# Shaping a minibinder for a Gp15 family phage protein

This site on the Gp15 family bacteriophage protein from Collinsella bouchesdurhonensis posed a mixed chemical problem. Nonpolar side chains on its helices lay beside loops bearing charged residues and polar backbone groups, and a binder had to accommodate both.

Target sequence: MIDLRRKNLPCELWCGEREGWLAIQTDYRVWLEFDRSLREDHMASYCVFADAVPAGTDWIPSALEFLQAKNATPHMEEATDDGLQTPTLDPILDGSYIYASFLQAYGIDLLQTDMHWHVFCALLVSLPQETMISRIRSYRSWQKSNRKHEDAMLELRRIWALPAPEDSETLAWQQAAFGAL

Starting 69-residue minibinder: SLKEKFKRIIEAAKKGKGIALLEKLSEKELFSFALFAYLYLTAKGEEHYKPTVFAQVEEVMYSKKRRRQ

Modelled complex:
Amino acid sequence: MIDLRRKNLPCELWCGEREGWLAIQTDYRVWLEFDRSLREDHMASYCVFADAVPAGTDWIPSALEFLQAKNATPHMEEATDDGLQTPTLDPILDGSYIYASFLQAYGIDLLQTDMHWHVFCALLVSLPQETMISRIRSYRSWQKSNRKHEDAMLELRRIWALPAPEDSETLAWQQAAFGAL
Amino acid sequence: SLKEKFKRIIEAAKKGKGIALLEKLSEKELFSFALFAYLYLTAKGEEHYKPTVFAQVEEVMYSKKRRRQ
Repeated sequence: MIDLRRKNLPCELWCGEREGWLAIQTDYRVWLEFDRSLREDHMASYCVFADAVPAGTDWIPSALEFLQAKNATPHMEEATDDGLQTPTLDPILDGSYIYASFLQAYGIDLLQTDMHWHVFCALLVSLPQETMISRIRSYRSWQKSNRKHEDAMLELRRIWALPAPEDSETLAWQQAAFGAL
Repeated sequence: SLKEKFKRIIEAAKKGKGIALLEKLSEKELFSFALFAYLYLTAKGEEHYKPTVFAQVEEVMYSKKRRRQ
């Protein structure tokens, strides 16, 4: 969460008593790659630390908390009927629409801007409803409630659907990464 | 697959028999393993094994760090 009482955003992780506080890279691209590596191969191919890399494992809860940006996004999804979080956004698969929406709504060229991960997350969830990415998210989260639009919305939900997890284990693993928030 | 390899190492480490397997991992692989193991044990509701598993991971990590110097 962005804390308006603080001048500076988080730029260090607590890595345990032996390692202490260690500086991290805060740019959103680093954390997108970290998130991708967790999702796809569970192999962090990109180090999030700026200088010293911790030995040990106490850094992991801190890194996951930073990745989740839970204070910048009060909740991941509005779908709570099954108790599982169903994402309506994939920052990698939706990259073109996110890029265009930031340019349209904020005048920000994401490819030319360094941006703290928490700032990126806050702006992303705040994108105006008129942007294409916000429309896509609404199609993905649509619930049957209006008979006049049922067929059209079902088709839009089908067209824009994100890939389902390959199995229930993959889904549970993804929720373990994000369910801490 | 790498995921299946990591799962086998976690199961061995839960029994205190992970050191030899973890020593075979590169430092990069060990970094990734720590993340995977944390999330895997959480997802399975087996967090009580984290102290045992991570003690072995840390022993190997610090051993490799000393050898690099």

All structures and binding effects described here were computed, and none was measured. The binder met the target mainly through helices 3 and 4, and each step mutated the best design so far.

## The end of helix 4 and the face of helix 3

In step 1, K65R was strongly favored by the calculation and was carried forward. Binder Lys65 had only grazed target Glu19 and Ala55. The arginine rested against Ala55 and hydrogen-bonded to the target backbone at Val53 and Pro54, which suggested that its broad guanidinium group suited the loop's carbonyls better than lysine's amine.

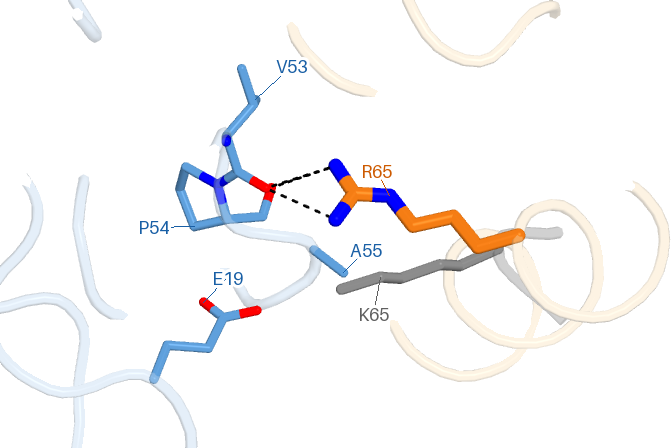
K65R is shown with the old side chain in gray, the new one in orange, and target Glu19, Val53, Pro54 and Ala55 in blue. Dashes in these pictures mark polar contacts in a single prediction; a bond that most other predictions lack is treated as absent in the text.

Step 2, F31I/A43Q, came out far behind in the prediction. Binder Phe31 had touched target Cys47, Phe49, Val53 and Trp59, whereas isoleucine kept only Trp59. Binder Gln43 met target Ala172, as alanine had. The reduced packing may have contributed, but neither mutation was tested alone.

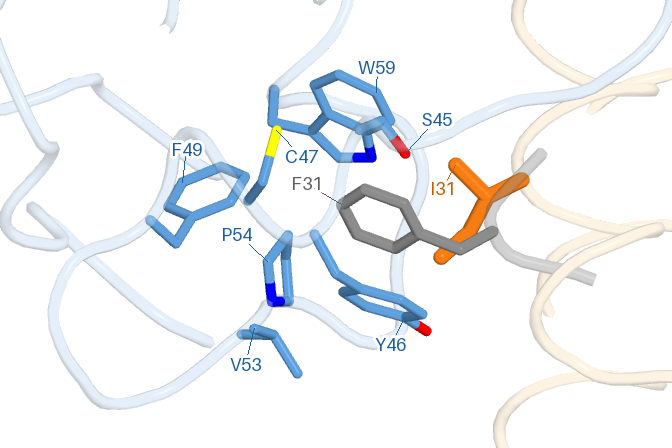
F31I is shown near target Cys47, Phe49, Val53 and Trp59.

## Around target Thr57

In step 3, A34P/F54L was predicted to be highly deleterious. Binder Ala34 had lightly touched target Thr57 and Ile60, and binder Phe54 had leaned on Thr57. The variant could not be placed reliably, so its contacts were unknown. Proline lacks a backbone amide hydrogen and may have disrupted helix 3.

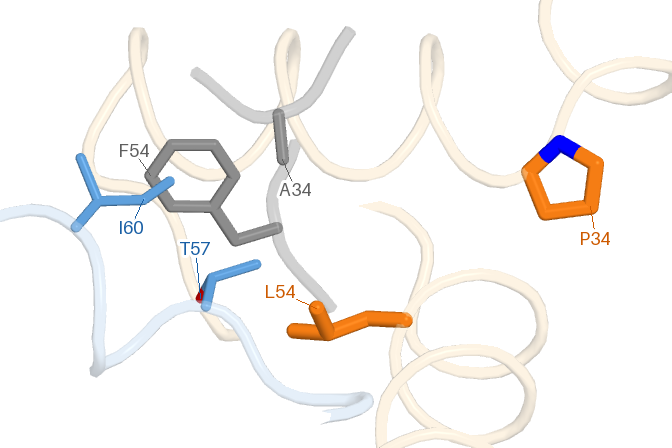
A34P/F54L is overlaid on the earlier design's pose, beside target Thr57 and Ile60.

Step 4, A34E/V57L, underperformed badly in silico. Binder Glu34 gained hydrogen bonds to target Trp59 and the Thr57 backbone, but binder Glu58 lost its own bonds to Thr57. Binder Leu57 also gave up valine's faint contact there. The larger residue at 34 may have displaced a better polar arrangement.

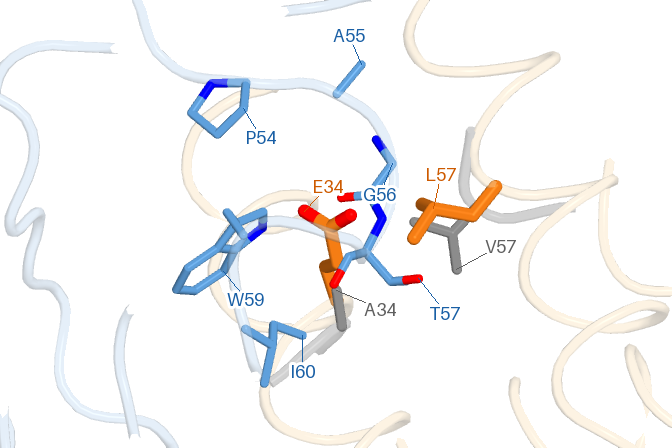
A34E/V57L is shown with target Gly56, Thr57, Trp59 and Ile60.

## The nonpolar patch and its bordering loops

In step 5, F36L was predicted to be neutral and was not retained. Binder Phe36 had lain against target Trp173, while leucine found no lasting partner. New hydrogen bonds from binder Ser1 and Lys3, to target Asp41 and the Leu38 backbone respectively, may have offset the loss.

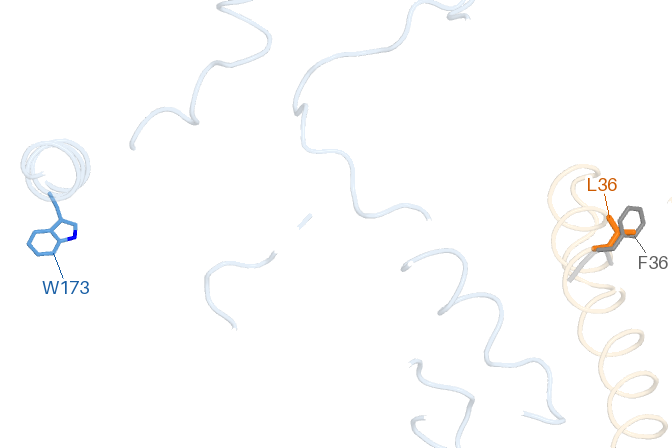
F36L is shown beside target Trp173.

With H48E/R65K in step 6, the modelled interaction got weaker. Binder position 48 made no stable contact before or after. The restored Lys65 formed a salt bridge with target Glu19 but lacked arginine's backbone hydrogen bonds, consistent with those bonds being the more useful interaction.

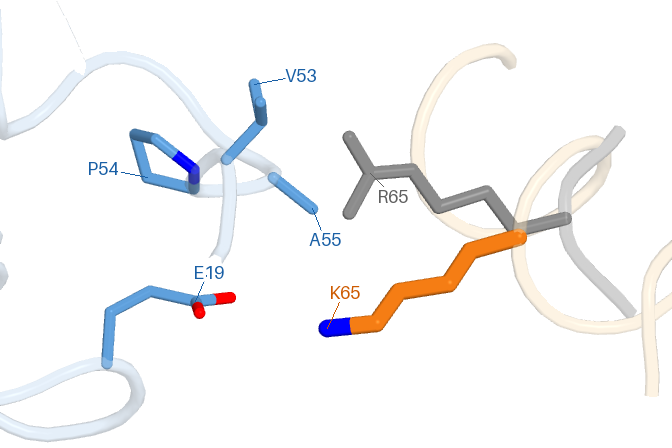
R65K is shown with target Glu19, Val53, Pro54 and Ala55.

Step 7, L35V/F54L, came out ahead in the prediction, and both mutations joined Arg65 in the best design so far. Binder Leu35 had contacted target Phe34 and Leu38, while valine met Leu38, Ala44, Trp59 and Ile60. Binder Leu54 preserved phenylalanine's contact with target Thr57. The shorter valine may have let helix 3 settle into the nonpolar patch, although the gain belonged to the pair.

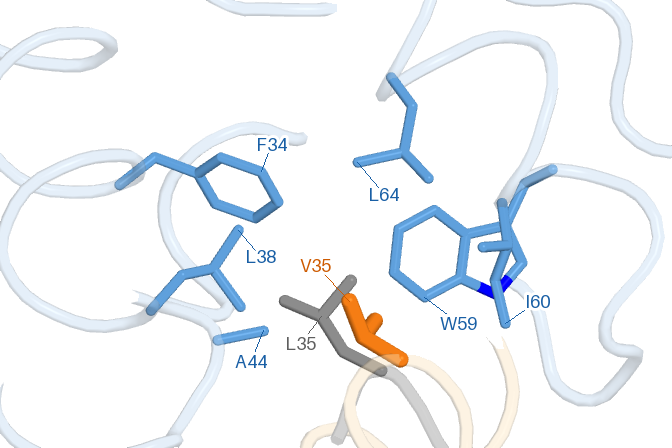
L35V is shown among target Phe34, Leu38, Ala44, Trp59 and Ile60.

## The target loop from Val53 to Asp58

In step 8, A34L/L54S was strongly disfavored by the calculation. Both new side chains touched target Thr57, yet binder Glu58 lost packing and hydrogen bonding to that residue. Crowding by Leu34 was one plausible cause, and the loss of nonpolar surface at binder position 54 was another.

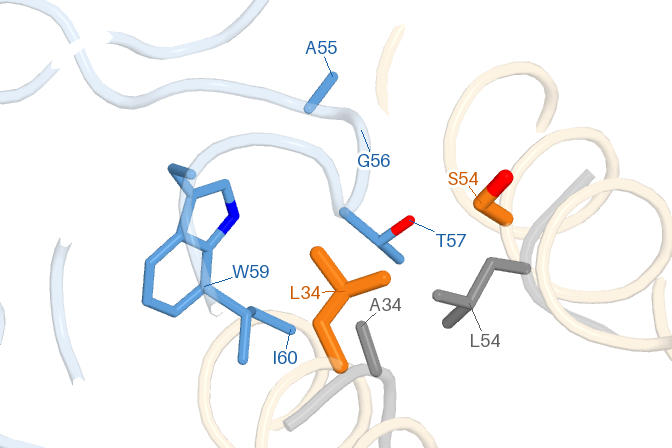
A34L/L54S is shown near target Gly56, Thr57, Trp59 and Ile60.

With K28V/M61K in step 9, the modelled interaction got much weaker. Binder position 28 traded a glancing contact with target Tyr46 for packing against Ser45. Binder Met61 had rested on target Ala55, but lysine only skimmed the loop, and binder residues 31, 32 and 35 lost contacts too. A charged tip may have been a poor substitute for methionine against this uncharged stretch.

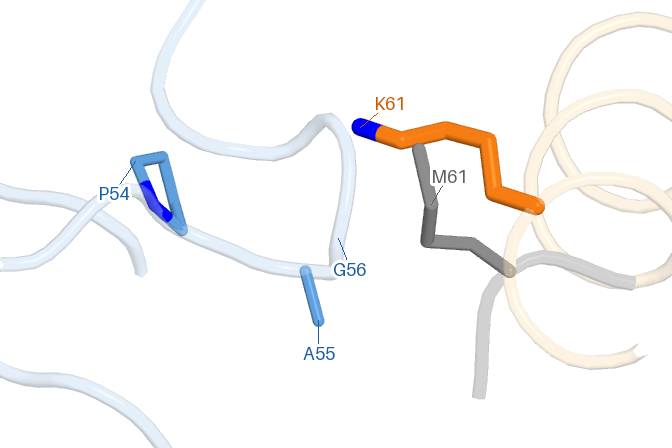
M61K is shown beside target Pro54, Ala55 and Gly56.

Step 10, L54I/R65E, fell far behind in the prediction. Binder Ile54 still met target Thr57, but Glu65 lost the backbone bonds to target Val53 and Pro54 and scarcely reached Ala55. A carboxylate cannot donate hydrogen bonds to carbonyls, and nearby target Glu19 may have repelled it. A cost from Ile54 could not be excluded.

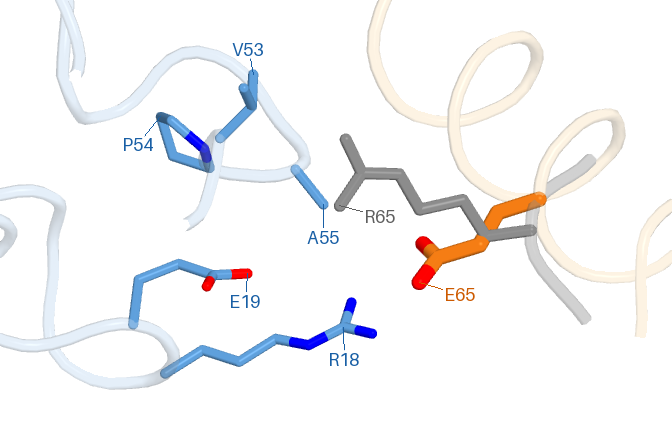
R65E is shown with target Glu19, Val53, Pro54 and Ala55.

## Along binder helix 3

In step 11, T42W made no appreciable difference in silico and was set aside. Binder Thr42 had brushed target Ala176, and tryptophan lay against Ala172 instead. The added aromatic surface apparently offered no net advantage there.

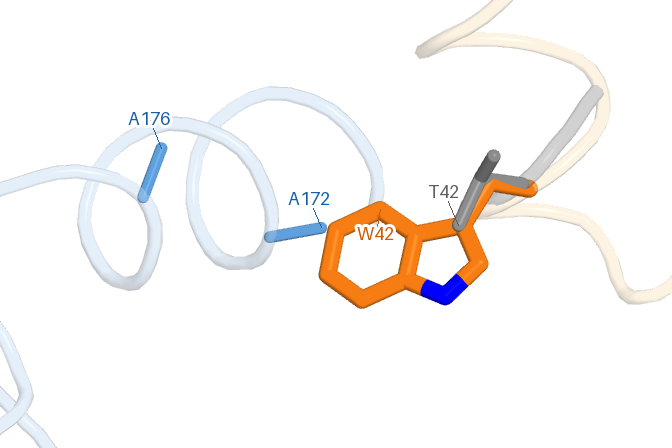
T42W is shown near target Ala172 and Ala176.

Step 12, K7V/F31A, outperformed the best design so far in silico, and both mutations were kept. Binder Val7 lost lysine's marginal contact with target Glu169. Binder Phe31 had touched target Ala44, Tyr46, Phe49, Val53 and Trp59, while alanine met just Ser45 and Tyr46. Meanwhile, binder Ser32 gained a hydrogen bond to the target Met43 backbone. A methyl group may have allowed a close backbone approach that phenylalanine and isoleucine hindered, though its effect was not separated from that of K7V.

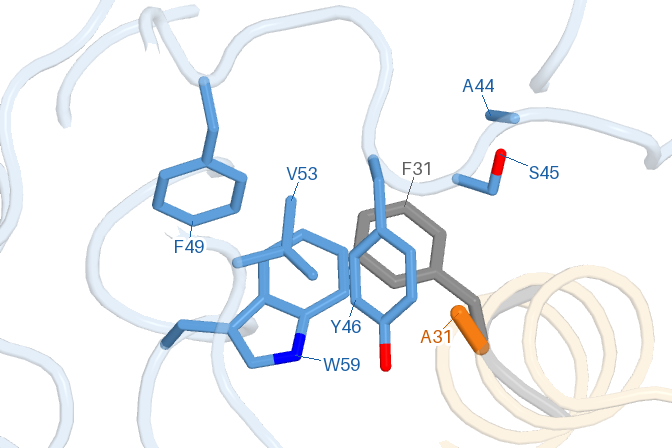
F31A is shown among target Ser45, Tyr46, Phe49, Val53 and Trp59.

In step 13, L39F/R65Y was predicted to be severely deleterious. It replaced binder Leu39, which had nestled against target Leu38, Leu64 and Trp173, together with the arginine that bonded to the loop. No dependable arrangement of the complex emerged, so contacts could not show which aromatic ring was responsible.

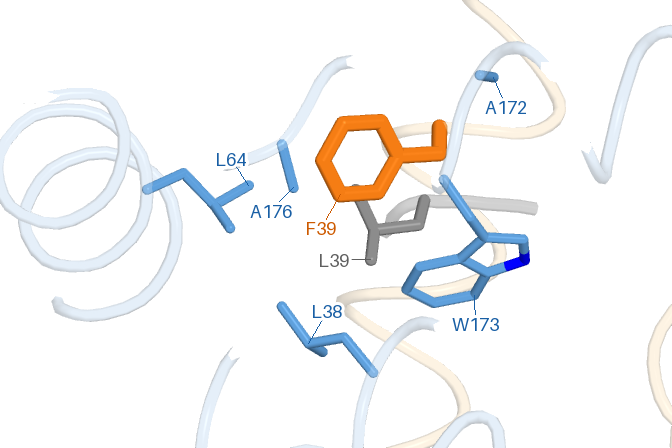
L39F is shown with target Leu38, Leu64 and Trp173.

Step 14, A34V/K44R, was heavily disfavored by the calculation. Binder Val34 pressed more fully against target Thr57 and Ile60 than alanine had, while binder Arg44 lost lysine's contact with target Glu169. The bond from binder Ser32 to the target Met43 backbone also disappeared, possibly because extra bulk at 34 shifted the helix.

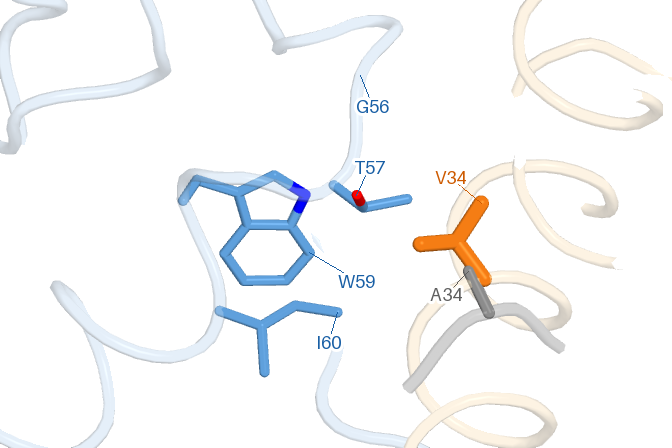
A34V is shown beside target Thr57, Trp59 and Ile60.

## The charged edges of the site

In step 15, Y62D/R65I came out level in the prediction and was not adopted. Binder Tyr62 had lain against target Arg18 and Ala55, and aspartate formed a salt bridge with Arg18. Binder Ile65 kept the Ala55 contact without arginine's backbone bonds. The new salt bridge, along with another between binder Lys3 and target Asp167, may have compensated.

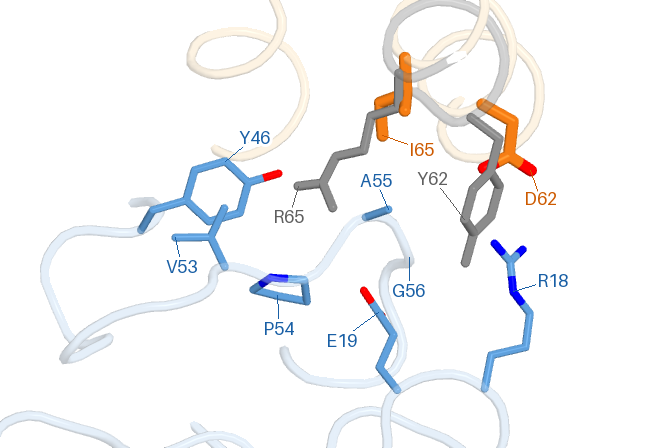
Y62D/R65I is shown with target Arg18, Val53, Pro54 and Ala55.

Step 16, L39M/A43M, was predicted to be neutral and was not carried forward. Binder Met39 retained contact with target Leu64 and Trp173 but lost Leu38. Binder Met43 reached target Glu169, Ala172 and Trp173, where alanine had only grazed Glu169, and binder Lys3 gained a salt bridge to that glutamate. The gains and the loss may have balanced.

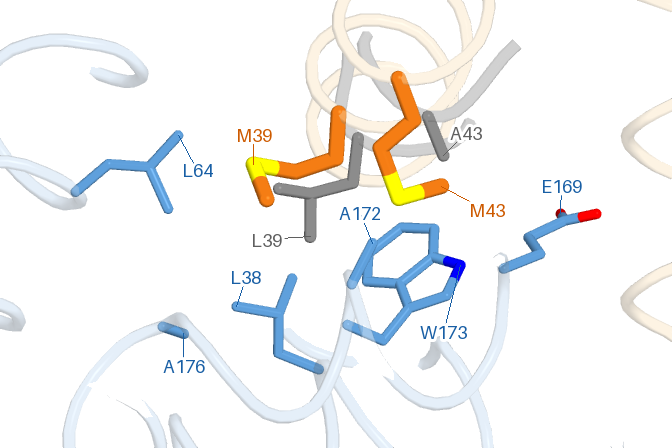
L39M/A43M is shown among target Leu38, Leu64, Glu169, Ala172 and Trp173.

## The whole interface

The best design overall came from step 12 and carried K7V/F31A/L35V/F54L/K65R. It far outperformed the starting design in silico, with a confidently predicted interface.

Final sequence: SLKEKFVRIIEAAKKGKGIALLEKLSEKELASFAVFAYLYLTAKGEEHYKPTVLAQVEEVMYSKRRRRQ

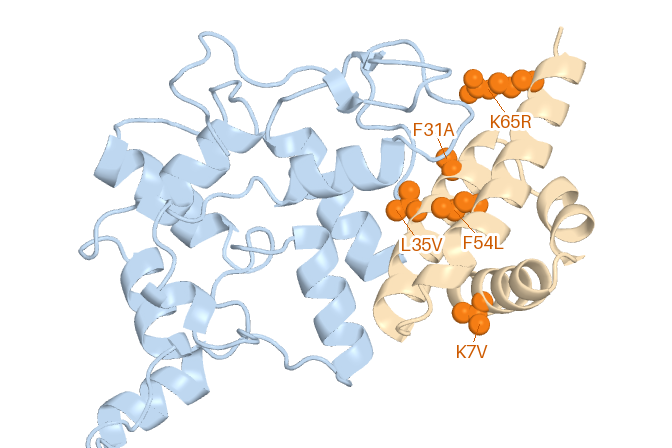
The final complex is shown with the target in pale blue, the binder in pale orange, and side chains that differ from the start as orange spheres.

The predictions favored a nonpolar face on helix 3, with binder Val35, Tyr38 and Leu39 covering target Leu38, Trp59, Ile60, Leu64 and Trp173. Beside them, a small Ala31 accompanied hydrogen bonds from binder Ser32 to the target backbone at Met43 and Ala44. Smaller residues at binder positions 31, 35 and 54 all appeared in favored pairs, whereas extra bulk at 42 or 43 brought no predicted gain.

On helix 4, the favored design set nonpolar Leu54 and Met61 against target Thr57 and Ala55, while binder Glu58 and Arg65 hydrogen-bonded to the same loop. Arginine at 65 was the only improvement isolated by a single mutation, and its loss was tolerated only in Y62D/R65I.

The calculations argued against replacing binder Ala34 with proline or a larger side chain, and against Ser54, Lys61, Glu65 or the Phe39/Tyr65 combination, though all of that evidence came from paired mutations. Overall, they favored compact nonpolar side chains that left room for hydrogen bonds to the target's loop backbones.